# Substitutions in a minibinder against HPr

The target is the bacterial phosphocarrier protein HPr.

Target sequence: MHQRTVAVGSRSGLHARPASLFVKAATQQPVKVTIGRDGESAVDARSLLSVLALGALHGESVVLTAEGDGAEAAVEELATLLLRDLDATP

Starting binder sequence: SDEETVEEFVRLFRKQLPKRSKEERKILIERSLPSFDEFVKDGLITKQLYDMLRERVKKIKAEQ

All structures and binding changes described here are computed predictions, not measurements.

## S to E at position 35

Binder S35, in helix 2, hydrogen-bonds to the backbone of target A16 and rests against target A16 and L52. With glutamate here, predicted affinity decreases, so the starting design remains the reference, the design on which the next mutant is built and against which it is judged.

E35 keeps these contacts and adds packing and a hydrogen bond with target H15. However, binder Q16, R31 and E38 lose contacts with target L54, S12 and R17, respectively. Accommodating the longer, charged side chain may cost more than the new bond returns.

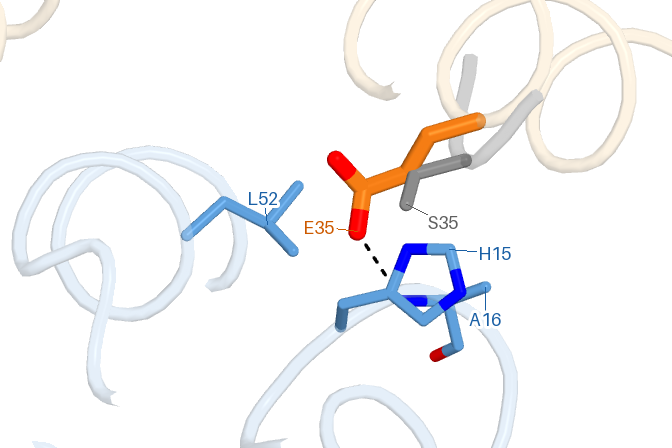
S to E at position 35, with the old side chain in gray, the new one in orange, and target H15, A16 and L52 in blue. Here and below, any dashes link polar atoms that lie close in one sampled model; the text counts only contacts that most of the models share.

## L to F at position 28 and E to R at position 38

In helix 2, binder L28 lies against target G55 and L57, and binder E38 against target A16 and R17. The pair of substitutions is predicted to be deleterious and is not kept.

F28 touches target A53 and G55 but leaves L57, and binder Q16 trades its hydrogen bonds to the target backbone for one to target R37. R38 puts a positive charge beside target R17. Either repulsion or altered packing could account for the loss.

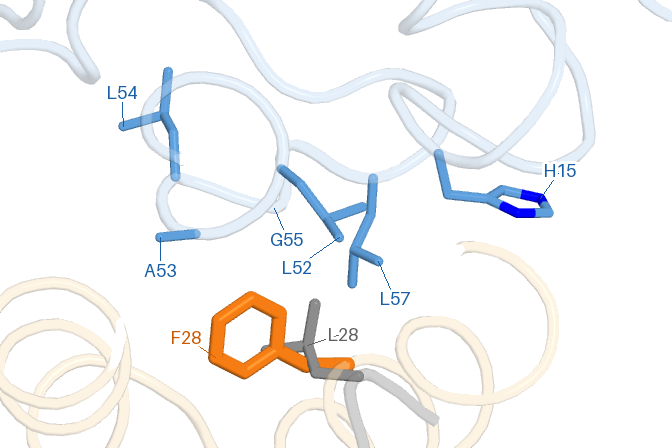
L to F at position 28, with target A53, G55 and L57 among the surrounding residues.

## R to K at position 31

Binder R31, in helix 2, hydrogen-bonds to the backbone of target S12 and touches target S12 and H15. Predicted affinity increases with lysine, and this mutant becomes the reference.

K31 preserves the hydrogen bond and the H15 contact. It also reaches target L57, which binder R20 and E24 cease to touch. The slimmer tip of lysine may fit better between these target loops while still donating a hydrogen bond.

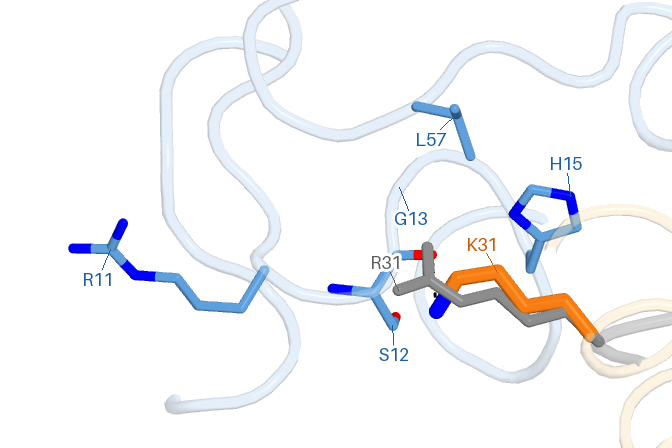
R to K at position 31, near target S12, H15 and L57.

## E to F at position 38 and Q to N at position 48

In the reference, binder E38 contacts target A16 and R17 and hydrogen-bonds to the R17 backbone. Binder Q48, in helix 3, has no persistent target contact. Together the substitutions are predicted to stabilize the complex, and both are carried forward.

F38 gives up the hydrogen bond but still covers A16 and R17, while N48 stays out of contact. Binder K19 gains packing against target E40. An aromatic ring plausibly suits the methyl group of alanine and the long side chain of arginine, although neither substitution is tested alone.

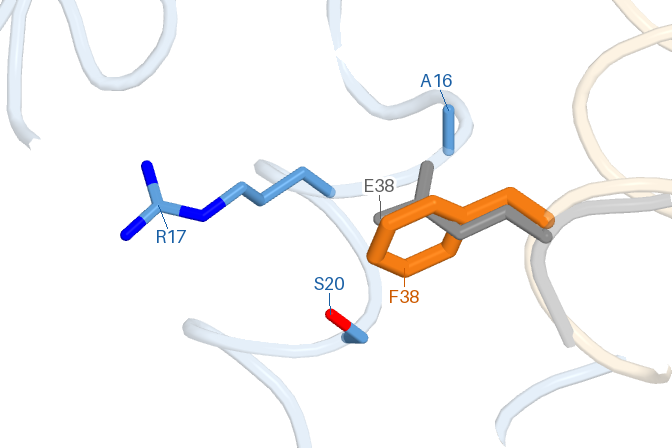
E to F at position 38, beside target A16, R17 and S20.

## K to L at position 31

Binder K31 hydrogen-bonds to the target S12 backbone and touches target S12, H15 and L57. Leucine is predicted to be neutral, and the reference keeps lysine.

L31 contacts S12 and H15, without the hydrogen bond or the L57 contact. Nonpolar packing may compensate, which suggests that neither of those interactions is essential.

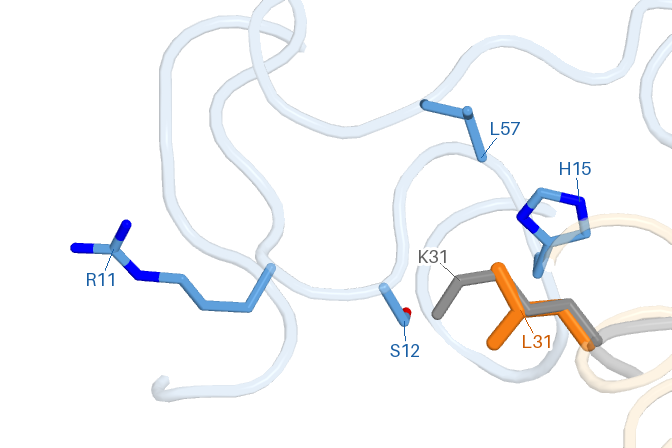
K to L at position 31, with target S12, H15 and L57.

## L to Y at position 12 and L to M at position 53

Binder L12, in helix 1, nestles among target V43, S50 and A53, while binder L53, in helix 3, meets target L49. Predicted affinity decreases sharply, and the mutant is discarded.

Y12 leaves S50, touches target L54 and hydrogen-bonds to the backbone of target S41. M53 still meets target L49. Binder Q16 and K31 lose their hydrogen bonds to the target backbone. Tyrosine may be too bulky for the site that leucine fills, though methionine could also contribute.

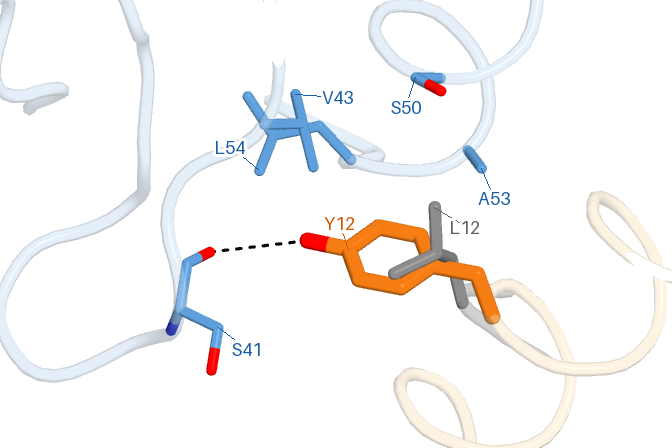
L to Y at position 12, among target S41, V43, S50, A53 and L54.

## K to A at position 15 and V to F at position 40

Binder K15, in helix 1, hydrogen-bonds to target S41, whereas binder V40, in helix 2, makes no lasting target contact. Predicted affinity is essentially unchanged, and the reference stands.

Neither new residue engages the target, and binder K19 loses its packing against target E40. The bond to S41 seems to be worth little, perhaps because water can satisfy the same groups.

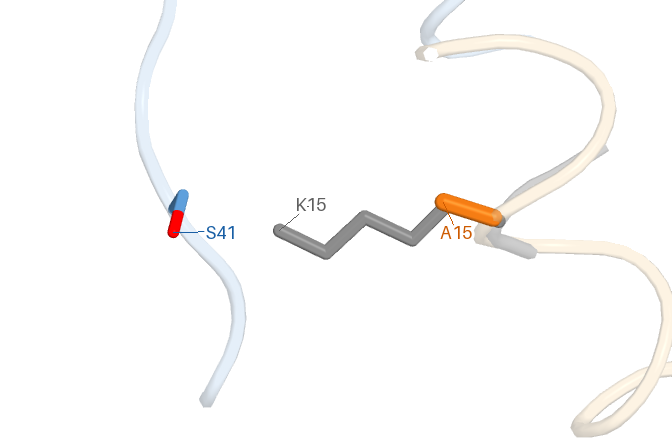
K to A at position 15, next to target S41.

## K to A at position 15 and R to N at position 20

Binder K15, the partner of target S41, now changes together with binder R20, in the loop after helix 1. R20 forms a salt bridge with target E60 and a hydrogen bond to the target G55 backbone, although it lies near the positive target R37. This mutant is predicted to destabilize the complex and is set aside.

Neither A15 nor N20 holds a target contact, and binder Q16 and K31 lose their hydrogen bonds to the target backbone. Because A15 is tolerated in the preceding mutant, the likelier cause is N20, which lacks the reach and charge of arginine.

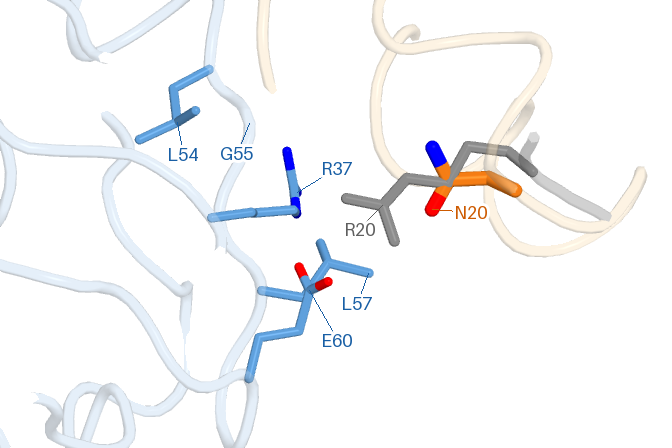
R to N at position 20, with target R37, G55 and E60.

## F to V at position 36 and F to R at position 38

Both phenylalanines belong to binder helix 2, where F36 leans on target L52 and F38 covers target A16 and R17. Replacing them is predicted to be strongly deleterious, so both stay.

V36 only grazes L52, and R38 brings its charge close to R17. Binder K31 also loses its hold on the target S12 backbone and on target L57. Reduced packing and repulsion probably combine. Both mutants containing R38 fare poorly, but neither isolates it.

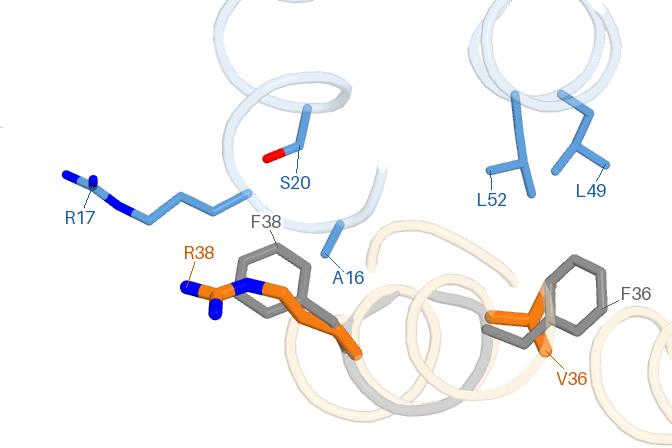
F to V at position 36 and F to R at position 38, with target A16, R17 and L52.

## L to M at position 49

Binder L49, in helix 3, packs against the target leucine that is also numbered 49. Methionine leaves predicted affinity about the same and is not adopted.

M49 makes only marginal contact with target L49. Close packing from this position may be dispensable because binder F9, F39 and L53 also reach that leucine.

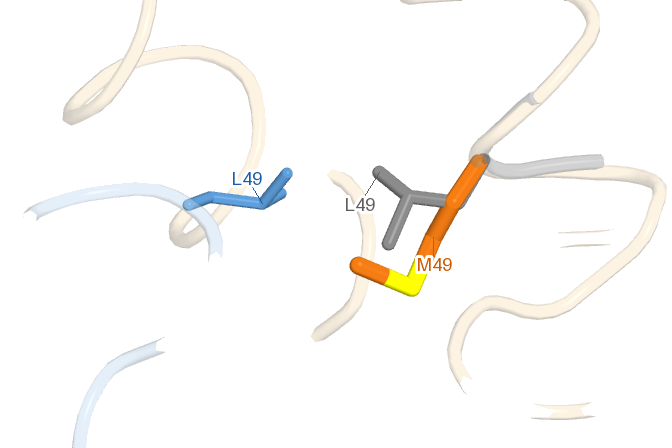
L to M at binder position 49, opposite target L49.

## P to A at position 18 and D to E at position 42

Neither binder P18, in helix 1, nor binder D42, in helix 2, is in regular contact with the target. Predicted affinity increases, and the double mutant becomes the reference.

The new residues also stay clear of the target, so direct contacts do not explain the gain. Binder Q16 exchanges its hydrogen bonds to the backbone of target A53 and L54 for one to target E40, and packs against L54. Alanine and glutamate favor helices more than proline and aspartate do, so an effect on the binder's own structure is plausible.

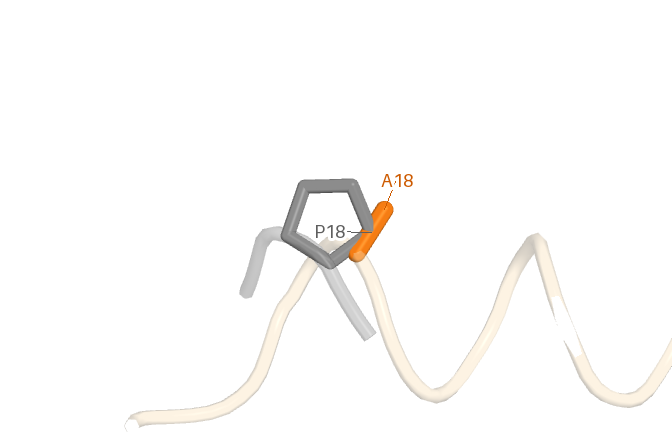
P to A at position 18, with no target residue near enough to be drawn.

## Q to I at position 16

Binder Q16, in helix 1, now hydrogen-bonds to target E40 and touches target L54. The substitution is predicted to be neutral, and glutamine is retained.

I16 packs against both E40 and L54 but has no side-chain group for hydrogen bonding. Packing apparently serves about as well as the polar interaction here.

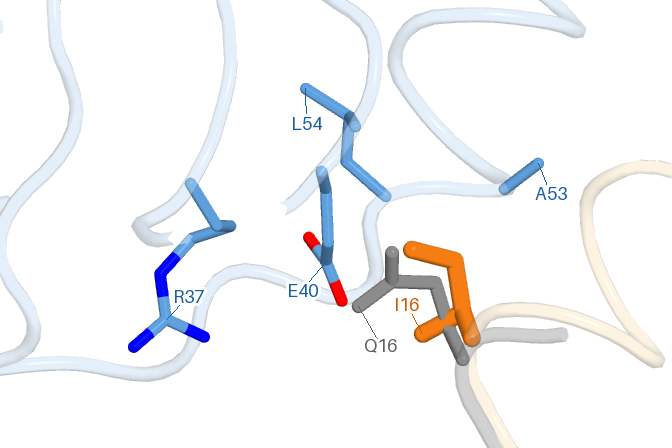
Q to I at position 16, near target R37, E40, A53 and L54.

## L to Y at position 28 and F to L at position 39

Binder L28 touches target G55 and L57, and binder F39, farther along helix 2, contacts target A16, L48 and L49. These substitutions are predicted to destabilize the complex greatly, and neither is kept.

Y28 hydrogen-bonds to the target A53 backbone and touches target L54 and G55 but, like F28 earlier, leaves L57. L39 retains L48 and reaches target L52 while losing A16 and L49. Binder S35 and F36 separate from target L52, and binder F13 from target A53. A larger residue at one site and a smaller one at the other seem to disrupt packing across the hydrophobic patch.

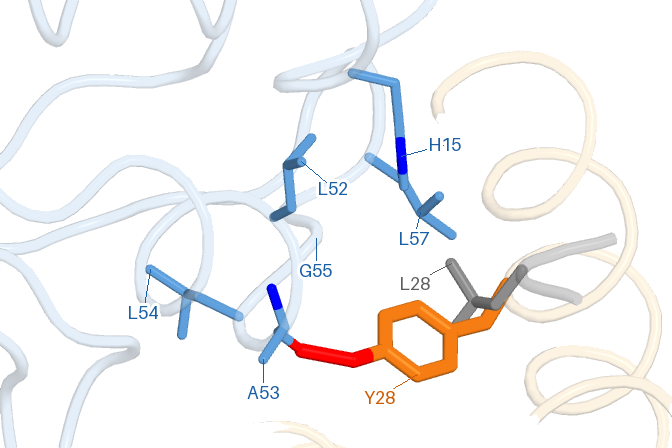
L to Y at position 28, with target A53, L54, G55 and L57.

## F to D at position 9 and L to A at position 49

Binder F9, in helix 1, spans target L49, L52 and A53, and binder L49 also touches target L49. Predicted affinity decreases steeply, leaving the reference unchanged.

The binder shifts on the target. D9 hydrogen-bonds to target S47 and keeps only L49 of its former partners, A49 is out of contact, and binder L12 loses target V43, S50 and A53. Placing a carboxylate against nonpolar surface is probably costly, and shortening the leucine may add to the loss.

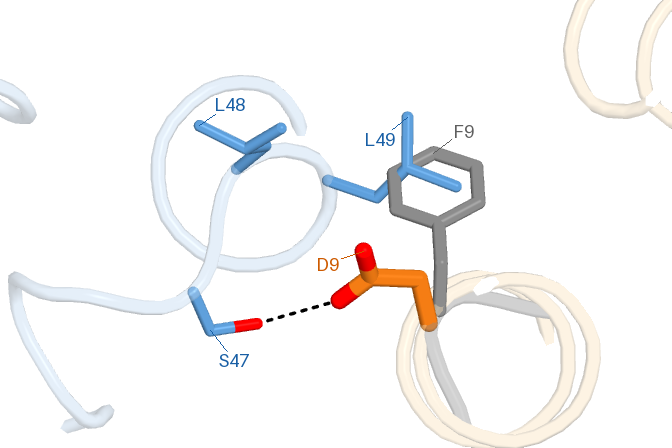
F to D at position 9, with the old binder superimposed on the new pose beside target S47, L48 and L49.

## E to K at position 55 and K to E at position 59

Binder E55 and K59 lie in helix 3 and have no sustained contact with the target. Swapping their charges has no clear effect on predicted affinity, and the swap is not carried forward.

The new side chains likewise remain off the interface. The net charge is also preserved, so the target probably encounters much the same surface.

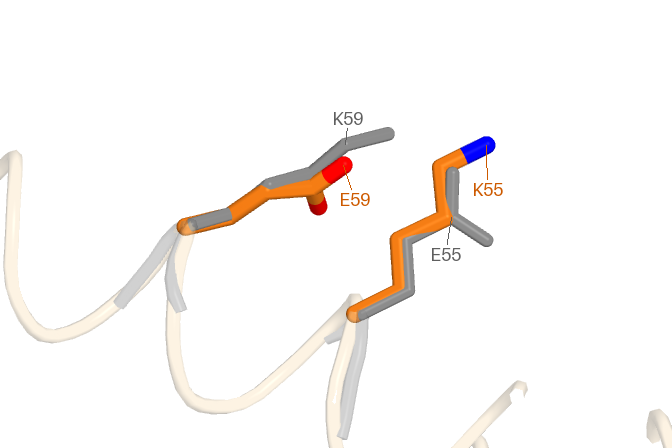
E to K at position 55 and K to E at position 59, with no target residue close enough to show.

## R to Y at position 20 and L to Y at position 53

Binder R20 pairs with target E60 and hydrogen-bonds to the target G55 backbone, while binder L53 rests on target L49. The mutant is predicted to be highly deleterious and is rejected.

Y20 packs against and hydrogen-bonds to target R37 and E60, but the salt bridge and the G55 bond disappear. Y53 adds a contact with target L52, while binder L12 loses target V43 and S50. The large rings may create new contacts at the expense of more valuable ones, though their separate effects are unknown.

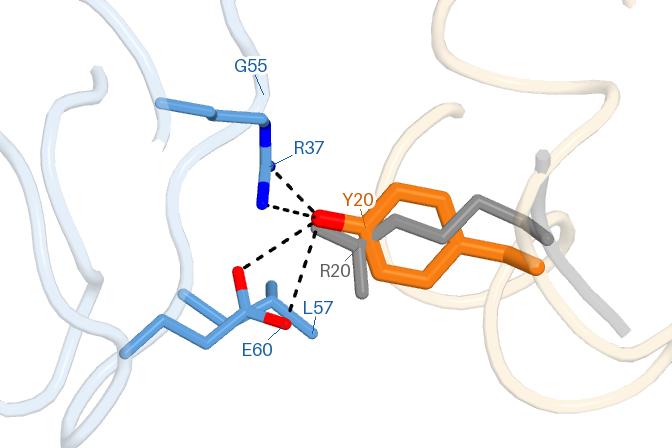
R to Y at position 20, with target R37, G55, L57 and E60.

## The final design and what HPr favors

The best design carries P to A at position 18, R to K at position 31, E to F at position 38, D to E at position 42 and Q to N at position 48. Its predicted affinity is much higher than that of the starting design, and its interface is modelled with confidence.

Final binder sequence: SDEETVEEFVRLFRKQLAKRSKEERKILIEKSLPSFDFFVKEGLITKNLYDMLRERVKKIKAEQ

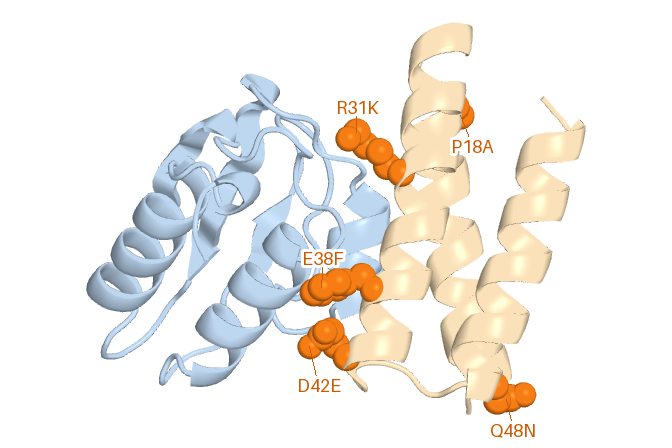
The final complex, with the target in pale blue, the binder in pale orange and the side chains that differ from the start as orange spheres.

The predictions favor a hydrophobic binder face over target L48, L49, L52 and A53. Binder F9, L12, F36 and F39 appear to carry this interface, supported by F13, L44, L49 and L53. Beside it, they favor leucine at binder position 28 against target G55 and L57, a small serine at 35 bonded to the target A16 backbone, and phenylalanine at 38 over target A16 and R17.

Among the charged binder residues, arginine is favored at position 20, where it reaches target E60 and G55. Lysine is preferred to arginine at 31, with leucine doing about as well as lysine. Binder positions 15, 16, 40, 49, 55 and 59 each tolerate some change, and helix-favoring residues at 18 and 42 may help without touching the target.

The predictions disfavor designs with an acidic residue at binder position 9 or 35, a positive charge beside target R17, smaller side chains at 36 or 39, or aromatic rings at 12, 20, 28 or 53. Most of these preferences are inferred from paired substitutions, so individual assignments remain tentative. Across the mutants, a new hydrogen bond repeatedly fails to make up in predicted affinity for disturbed packing.